# A Nanobody Against UPF0250 Protein GNH96_02860: The Interface, Residue by Residue

The target is UPF0250 protein GNH96_02860 from Methylococcus, and the binder is a nanobody. Residues are numbered sequentially along each chain.

Target: MSLDELLDFPCEFPIKVFGSAEGGFAASVEAAVRLAAPELEEVSVTVRASGGGRFVAVTVTITASSQAQIEAIYGRIGTLPGVLMVL

Starting nanobody: QVQLVESGGGLVQAGGSLRLSCTASGRTSGIAIMAWFRQAPGKERDRVSAIFWSNGSAWYHDSVKGRFTISRDNAKNTVYLQMNSLKPEDTAVYYCAALTVTLSGFTFLSLYWGQGTQVTVSS

Predicted structure:
Amino acid sequence: MSLDELLDFPCEFPIKVFGSAEGGFAASVEAAVRLAAPELEEVSVTVRASGGGRFVAVTVTITASSQAQIEAIYGRIGTLPGVLMVL
Amino acid sequence: QVQLVESGGGLVQAGGSLRLSCTASGRTSGIAIMAWFRQAPGKERDRVSAIFWSNGSAWYHDSVKGRFTISRDNAKNTVYLQMNSLKPEDTAVYYCAALTVTLSGFTFLSLYWGQGTQVTVSS
């Protein structure tokens, strides 16, 4: 499976994480991204409430350098408690 | 576990327009990117355009910039390709592709392909 067929790196890559609205979830998502890819300089984070406030959608936008970087980020996000979906 | 169905192909004269559609079904909740590729006879499959499902930002191959527009309807799990100012060089089978993210197991990214729709541009 090759993301290189789909994308030209480096590129802007938005990662959207749906999860529970408990305090600190967005900070946990950003931390997971930075731990998985410590070479990142700027990371744009936006947060939207969902489900009457029970859920949030956290969008982290990075300048992605490779498929391996993206997969490392998805992998670490997948270990976070409260994650319902990532896209 | 994602099925993609393209439609909207056909025969059109140079300078004309077509709109392609691709609808995803199955386990669609993890779709992160939808894209269009094309393959002309005797040539390799080329990237045409892609759209991020989360925010609608788009990428275009230089040969189609200004003529083609990709868009999405999240509620219908459908991506569109509006093709204007068509040229004979745009003649190809157009394929829809979807990149999915799953967090179960060890494979996080999967790429699915449609069966293609023929676009023929006559001079």

The structures and binding effects described here are all computed predictions; none has been measured.

## CDR3 beside Y74 and V86

The first round tried V101I in CDR3, and it ranked worse than the baseline in predicted binding. The binder's V101 packed against Y74, on a helix of the target. I101 kept that contact and added one to L87, on a neighboring strand, while the binder's L103 lost its contact with G78. Both side chains are nonpolar and the new one is only slightly larger, so the contacts do not clearly explain the drop. V101 stayed.

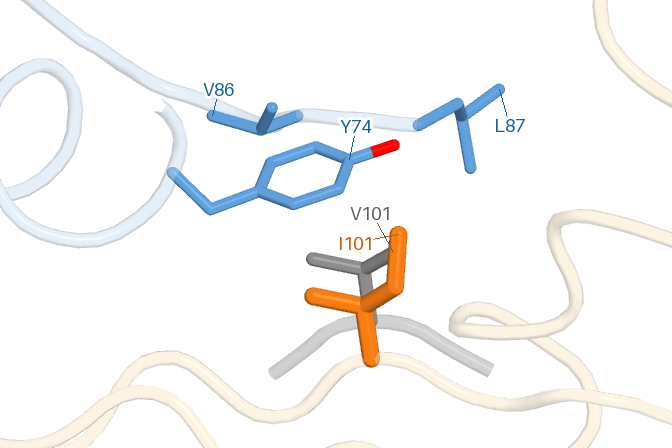
V101I, with the old side chain gray, the new one orange, and target residues Y74, V86 and L87 blue. Dashes in these pictures mark polar contacts in a single prediction; the text goes by what most predictions agree on, which may be fewer bonds.

The next round joined two substitutions, S29F in CDR1 and L103N in CDR3, and the pair was predicted to diminish binding. S29 had made only marginal contact with the target's M85 and L87; F29 packed against M85. L103 had rested on G78 and V86. N103 kept V86 and hydrogen-bonded to its backbone, but lost G78. Elsewhere, A32 lost its contact with L87. A polar side chain may suit this greasy spot poorly, though the round cannot separate N103 from F29. The baseline was unchanged.

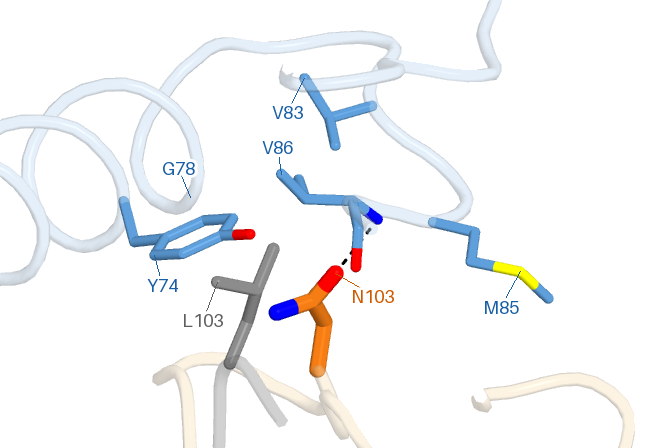
L103N, the CDR3 half of the pair, shown with target residues Y74, G78, V83, M85 and V86.

## CDR1 and CDR3 across Y74 and L87

A32I, in CDR1, was predicted to boost binding and became the new baseline. The alanine had touched only L87 of the target. The isoleucine reached both L87 and Y74, and the binder's T107 gained contacts with Y74 and G75. Some contacts disappeared, including R47 with E5 and L103 with G78. The likeliest reason for the gain is size: a larger nonpolar side chain can cover more of the nonpolar surface that Y74 and L87 offer.

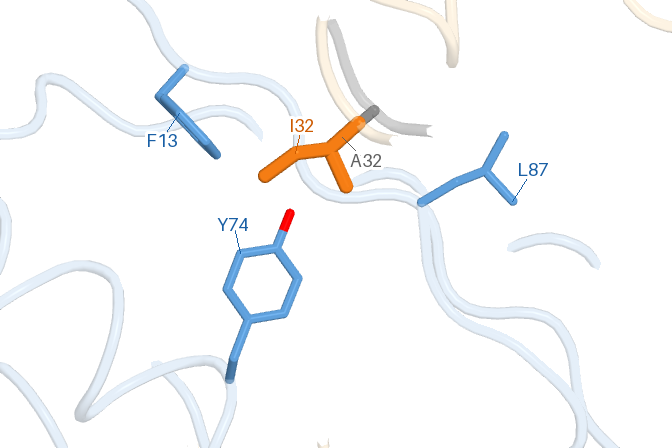
A32I, shown with target residues F13, Y74 and L87.

With I32 in place, L103D was tried on its own, and it ranked worse. L103 now packed against the target's Y74 and V86; D103 held no lasting contact with the target. I32 also lost Y74, and the binder's S54 and N55 lost K16 and P14. V101 and F108 picked up contacts, without rescuing the predicted ranking. A negative charge probably fits badly where a nonpolar side chain had been resting on Y74 and V86. L103 was kept.

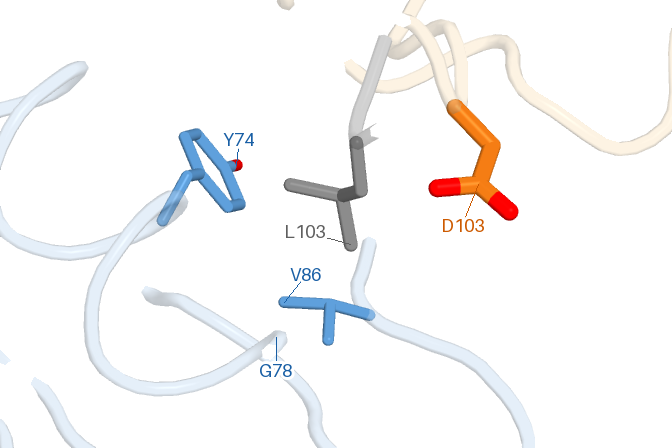
L103D, shown with target residues Y74, G78 and V86.

## The later part of CDR3, from M1 to E71

L111D followed, near the end of CDR3, and predicted binding was worse for it. L111 had only grazed the target's L6. D111 packed against M1 instead, so the change cannot be blamed on a simple loss of contact. A plausible reason is that a charged side chain is less at home than leucine beside nonpolar residues such as M1 and L6. The baseline kept its leucine.

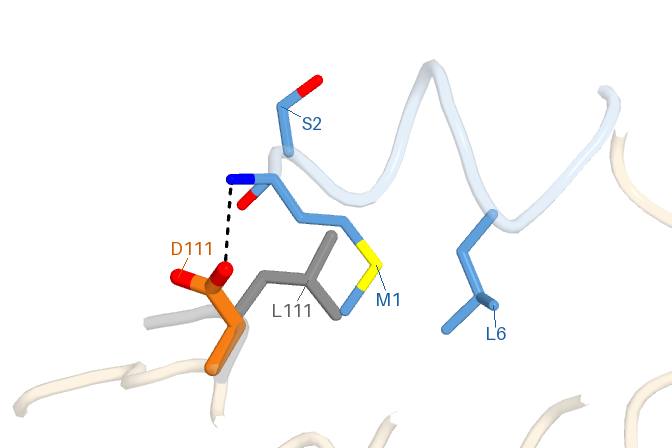
L111D, shown with target residues M1, S2 and L6.

L109V, also in CDR3, ranked worse than the baseline too. Before and after, residue 109 packed against the target's helical E71 and hydrogen-bonded to it through its own backbone. Valine is smaller than leucine, but the listed contacts are the same for both, so they do not explain the result. L109 remained.

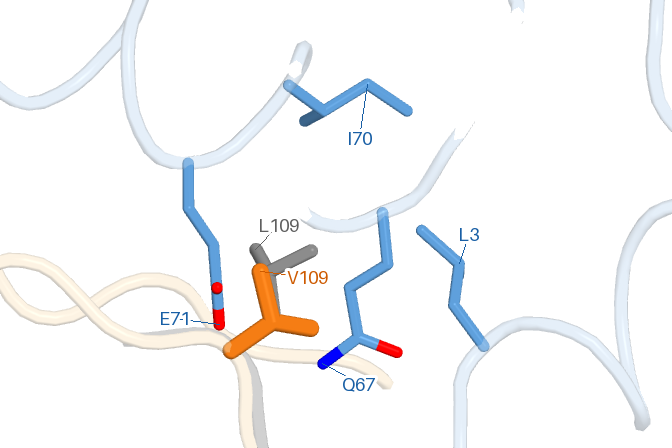
L109V, shown with target residues L3, Q67, I70 and E71.

## CDR2 and CDR1 on the strand and the N-terminal loop

F52Y in CDR2 and V101W in CDR3 were then tried together, and the double change ranked far worse. Y52 kept the contacts that F52 had made with the target's F13 and P14, and added a hydrogen bond to the backbone of E12. W101 kept Y74 and gained V86. Against these gains, N55 lost P14, L103 lost V86 and T107 lost Y74. The large tryptophan may have disturbed its neighbors, but the pair does not show which substitution did the harm. Neither was carried forward.

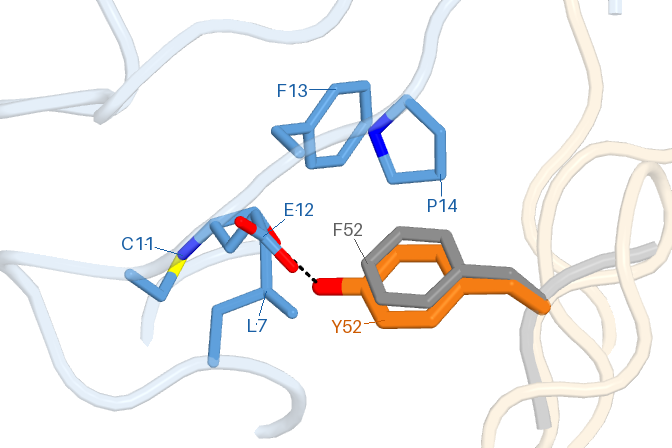
F52Y, the CDR2 half of the pair, shown with target residues L7, C11, E12, F13 and P14.

In CDR1, I33K was predicted to diminish binding. I33 had packed against L6 and L7, in the target's N-terminal loop. K33 kept L6 and hydrogen-bonded to its backbone, but gave up L7. I32, L99 and L111 each gained a contact nearby, yet the design still ranked worse. Placing a positive charge among leucines probably costs more than the one hydrogen bond returns. I33 stayed.

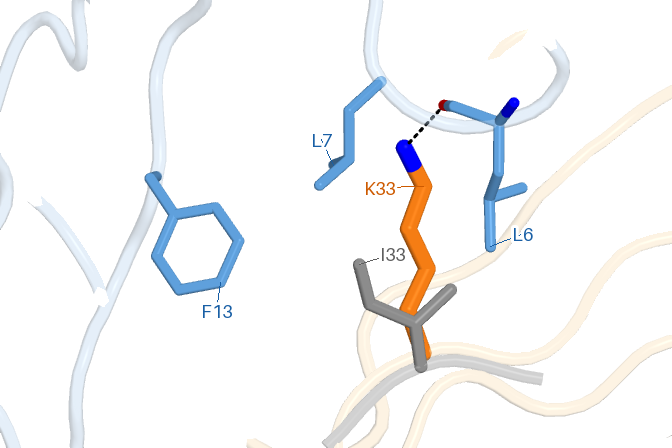
I33K, shown with target residues L6, L7 and F13.

I32N returned to the CDR1 position that had become isoleucine, and it ranked far worse. I32 had packed against the target's Y74 and L87. N32 still packed against L87 and hydrogen-bonded to both Y74 and the backbone of L87. Contacts were lost elsewhere: S54 with K16, N55 with P14, and T107 with Y74. Asparagine is polar, and its new hydrogen bonds apparently did not make up for the nonpolar packing it replaced. The baseline held on to I32.

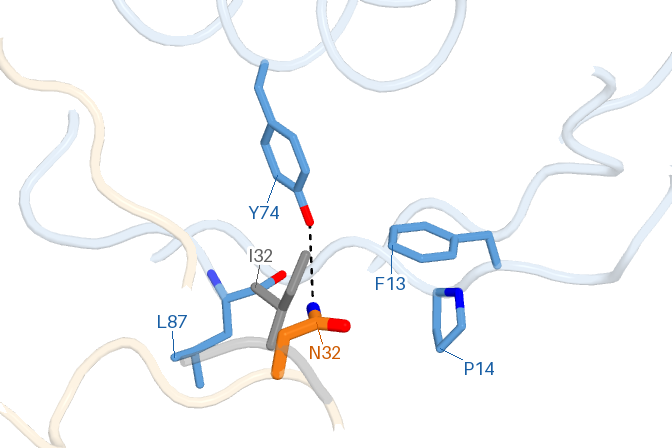
I32N, shown with target residues F13, P14, Y74 and L87.

## The end of CDR3 beside the N-terminal loop

L111A cut the side chain at 111 down to a methyl group, and predicted binding again ranked worse. L111's contact with the target's L6 was already slight; A111 had none that lasted. Losing nonpolar bulk is a reasonable explanation, and it agrees with the earlier result for L111D, which also removed the leucine side chain. L111 was retained.

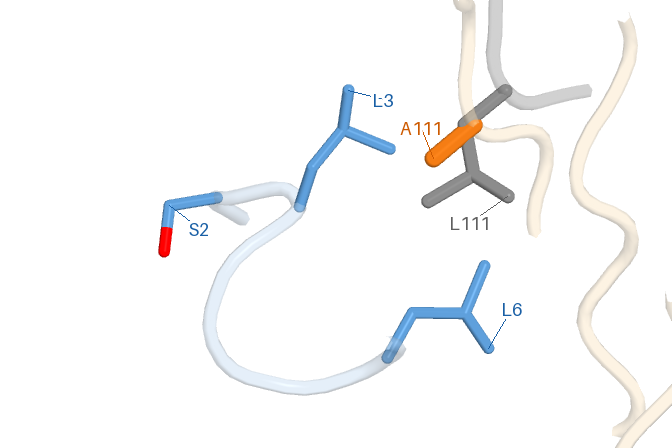
L111A, shown with target residues S2, L3 and L6.

V101W came back in the following round, now joined to L111K, and the combination ranked far worse. W101 packed against the target's Y74, M85 and V86. K111 packed against M1, hydrogen-bonded to the backbone of S2 and formed a salt bridge with E5. Yet L103 lost V86, and T107 lost both Y74 and G75. New contacts at the two changed positions did not protect the predicted ranking, and their separate effects cannot be told apart. V101 and L111 stayed.

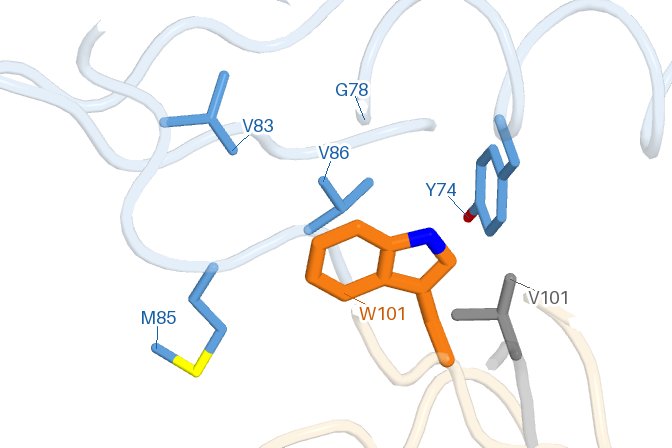
V101W, one half of the pair, shown with target residues Y74, G78, V83, M85 and V86.

## The CDR1 turn, the CDR2 tip and CDR3

G30S in CDR1 and W53F in CDR2 were tested as a pair, and together they were predicted to boost binding, so both entered the baseline. Residue 30 had no lasting contact with the target before or after. Residue 53, as tryptophan or phenylalanine, only brushed L87. The visible change was next door: S54 packed against the target's P14 and hydrogen-bonded to its backbone, while I33 lost L7. The contacts of the substituted residues do not explain the gain, and it cannot be credited to either alone.

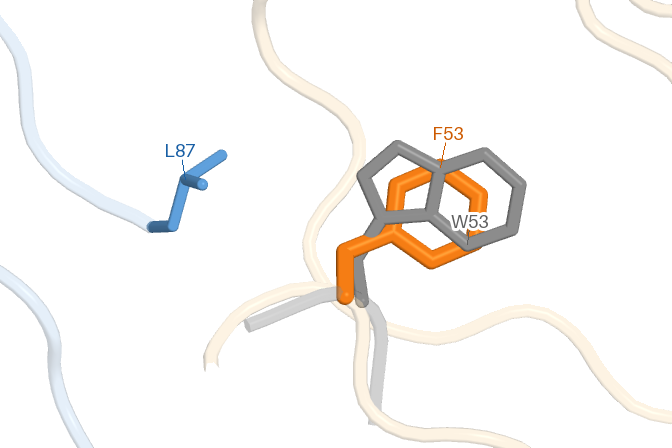
W53F, the CDR2 half of the pair, shown with target residue L87.

F108L, in CDR3, also ranked better and was carried forward. F108 had made only a glancing contact with the target's E71, and L108 made no lasting one. The gains lay elsewhere: S30 hydrogen-bonded to the backbone of V86, I32 packed against F13, and I33 regained L7. Some contacts of S54, T107 and L109 were lost. The residue's own contacts therefore do not account for the improvement; an indirect effect through CDR1 is possible but unproven.

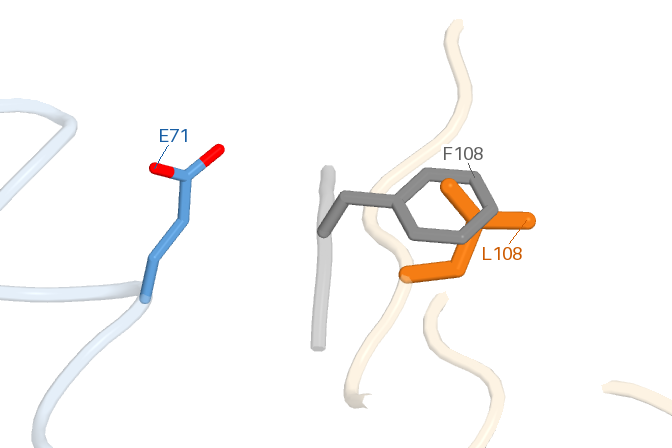
F108L, shown with target residue E71.

S30P then replaced the new CDR1 serine and left predicted binding about the same. S30 had hydrogen-bonded to the backbone of the target's V86. Proline has no side-chain hydroxyl to do this, and P30 packed against M85 instead. Contacts also shifted at V101, L108, S54 and T107. Nonpolar contact may have offset the missing hydrogen bond. With no clear gain, the baseline kept S30.

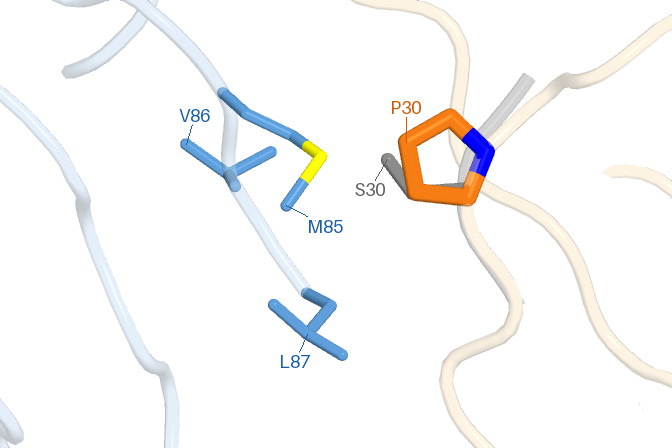
S30P, shown with target residues M85, V86 and L87.

## CDR2 at P14 and K16

S54N changed a small polar residue into a larger one, and the design ranked far worse. S54 had hydrogen-bonded to the target's K16 through its own backbone and packed against L87. N54 packed against P14 and K16, with its side chain hydrogen-bonded to the backbone of P14, but the backbone bond to K16 was gone. S30 also lost its hydrogen bond to V86, and I32 lost F13. The bulkier side chain may not fit without shifting the loop. S54 remained.

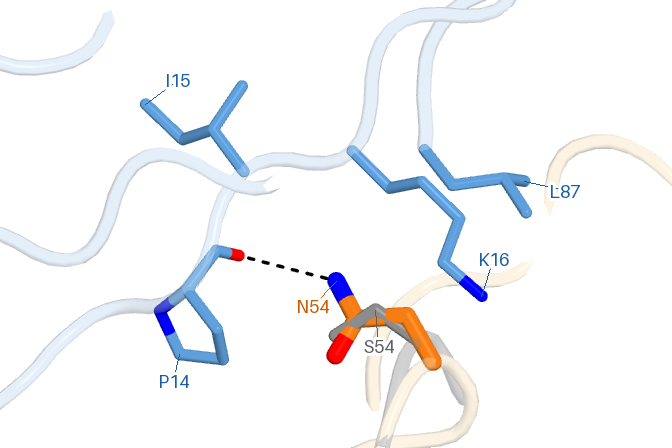
S54N, shown with target residues P14, I15, K16 and L87.

The same CDR2 position changed again in S54F, paired with L111F in CDR3, and this pair ranked far worse. F54 packed against the target's P14 and K16, again without the backbone hydrogen bond to K16. F111 reached M1, S2 and L3, where L111 had touched only M1. S30 lost V86, I32 lost F13 and N55 lost P14. Extra size at 54 may again be a problem, but L111F changed at the same time, so the blame cannot be assigned. Neither was kept.

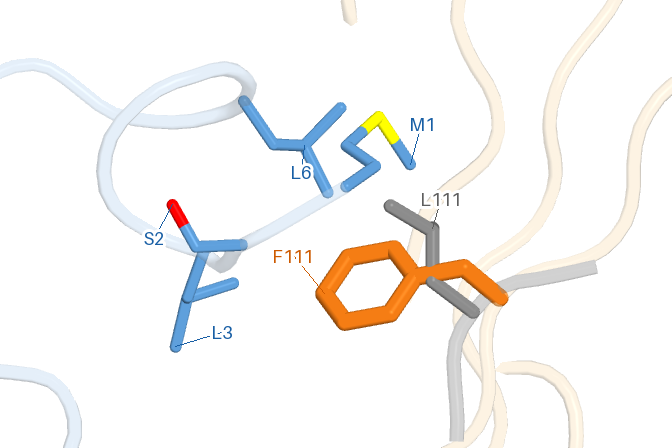
L111F, the CDR3 half of the pair, shown with target residues M1, S2, L3 and L6.

## CDR3 on the helix, and CDR2 near L87

T107I and L109I were introduced together in CDR3, and predicted binding ranked far worse. T107 had packed against the target's Y74 and G75 and hydrogen-bonded to the backbone of G75. I107 kept only Y74. L109 had packed against E71 and Y74; I109 kept only E71. Isoleucine cannot replace threonine's side-chain hydrogen bond, which may explain part of the loss, but the two effects are not separated. T107 and L109 stayed.

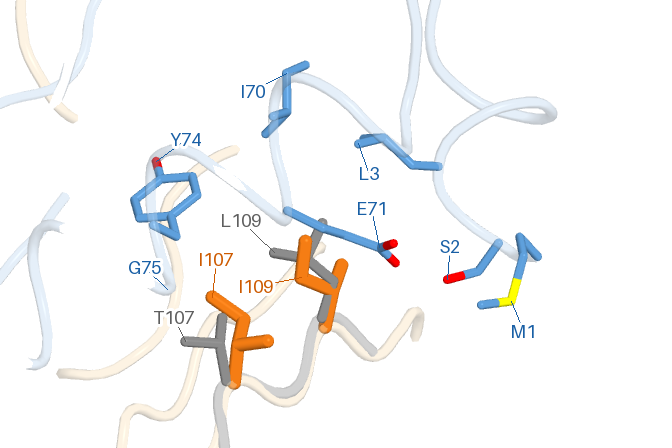
T107I and L109I, shown with target residues M1, S2, L3, I70, E71, Y74 and G75.

F53Y in CDR2 and V101T in CDR3 formed another pair, and it ranked far worse than the baseline. Y53, like F53, merely skimmed the target's L87. V101 had packed against Y74, whereas T101 made only faint contact with Y74 and V86. S30 lost its hydrogen bond to V86, and I32 lost F13. Threonine's polarity may weaken the nonpolar contact at 101, though F53Y could also have contributed. Both positions kept their baseline residues.

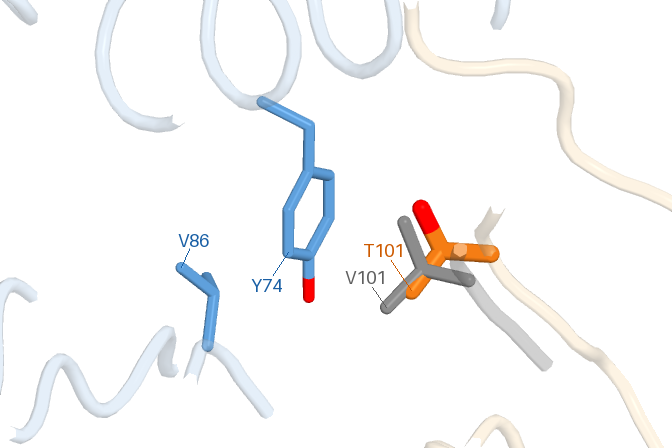
V101T, the CDR3 half of the pair, shown with target residues Y74 and V86.

F53W restored tryptophan at position 53, this time alone, and it ranked far worse. F53's contact with the target's L87 had been slight, and W53 made none that lasted. S30 lost its hydrogen bond to V86, I32 lost F13, and S54 lost its backbone hydrogen bond to K16. So small a direct contact does not explain so large a predicted drop, though tryptophan's greater size may have disturbed the loops around it. F53 was retained.

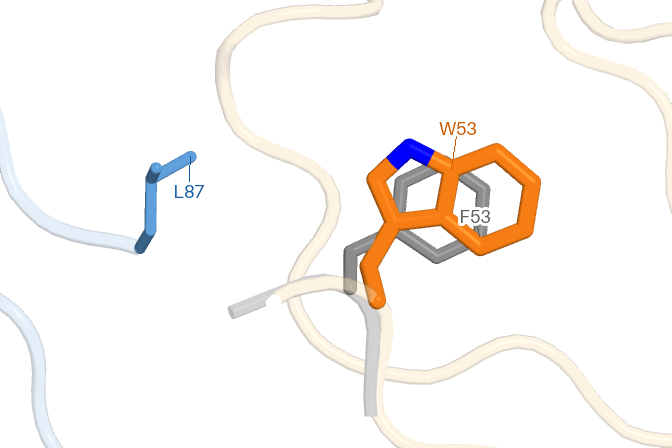
F53W, shown with target residue L87.

## The complete interface

The overall best design is the baseline carrying G30S, A32I, W53F and F108L. It ranked far better than the starting nanobody in predicted binding, and the model places its interface with confidence.

Best design: QVQLVESGGGLVQAGGSLRLSCTASGRTSSIIIMAWFRQAPGKERDRVSAIFFSNGSAWYHDSVKGRFTISRDNAKNTVYLQMNSLKPEDTAVYYCAALTVTLSGFTLLSLYWGQGTQVTVSS

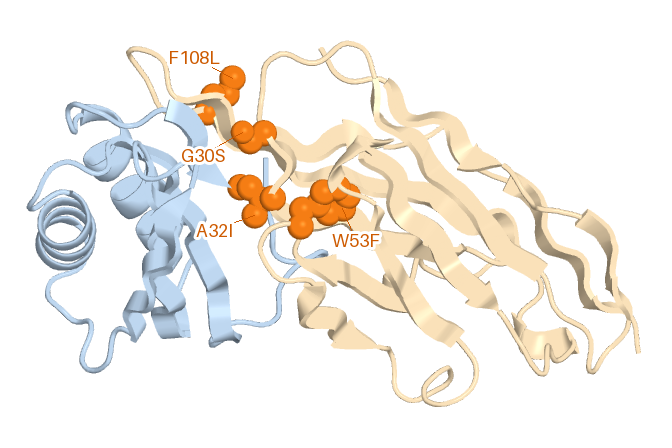
The whole complex, with the target pale blue, the binder pale orange, and the side chains that differ from the start shown as orange spheres.

## What this target wants from a binder

The predictions favor a mostly nonpolar binding face with a few well-placed polar contacts. In CDR1, position 32 wants a sizable nonpolar side chain against the target's F13, Y74 and L87: isoleucine outranked both alanine and asparagine. Position 33 also favors isoleucine, against L6 and L7, over lysine. Serine and proline ranked about equally at 30.

In CDR3, leucine is favored at 103, beside Y74 and V86; aspartate ranked worse there, and asparagine did so within a pair. Leucine at 111 outranked aspartate and alanine, while lysine and phenylalanine were tested only in losing pairs. Keep V101, since even isoleucine ranked worse, and L109, since valine did too. T107 is worth keeping for its contacts with Y74 and G75, though its only test was paired. Leucine is favored at 108 for reasons its contacts do not show.

In CDR2, position 54 favors small serine over asparagine, and phenylalanine at 53 is favored over tryptophan in the best design. F52 packs against F13 and P14, but its only substitution came in a pair. The framework's R45 and R47 form modelled salt bridges with the target's E5 and D8; they were never varied, so their importance is only inferred.

The main things to avoid are charge or added polarity in the nonpolar contacts at 32, 33, 103 and 111, and extra bulk at 54. A new hydrogen bond or salt bridge is no guarantee of better predicted binding: several substitutions gained one and still ranked worse.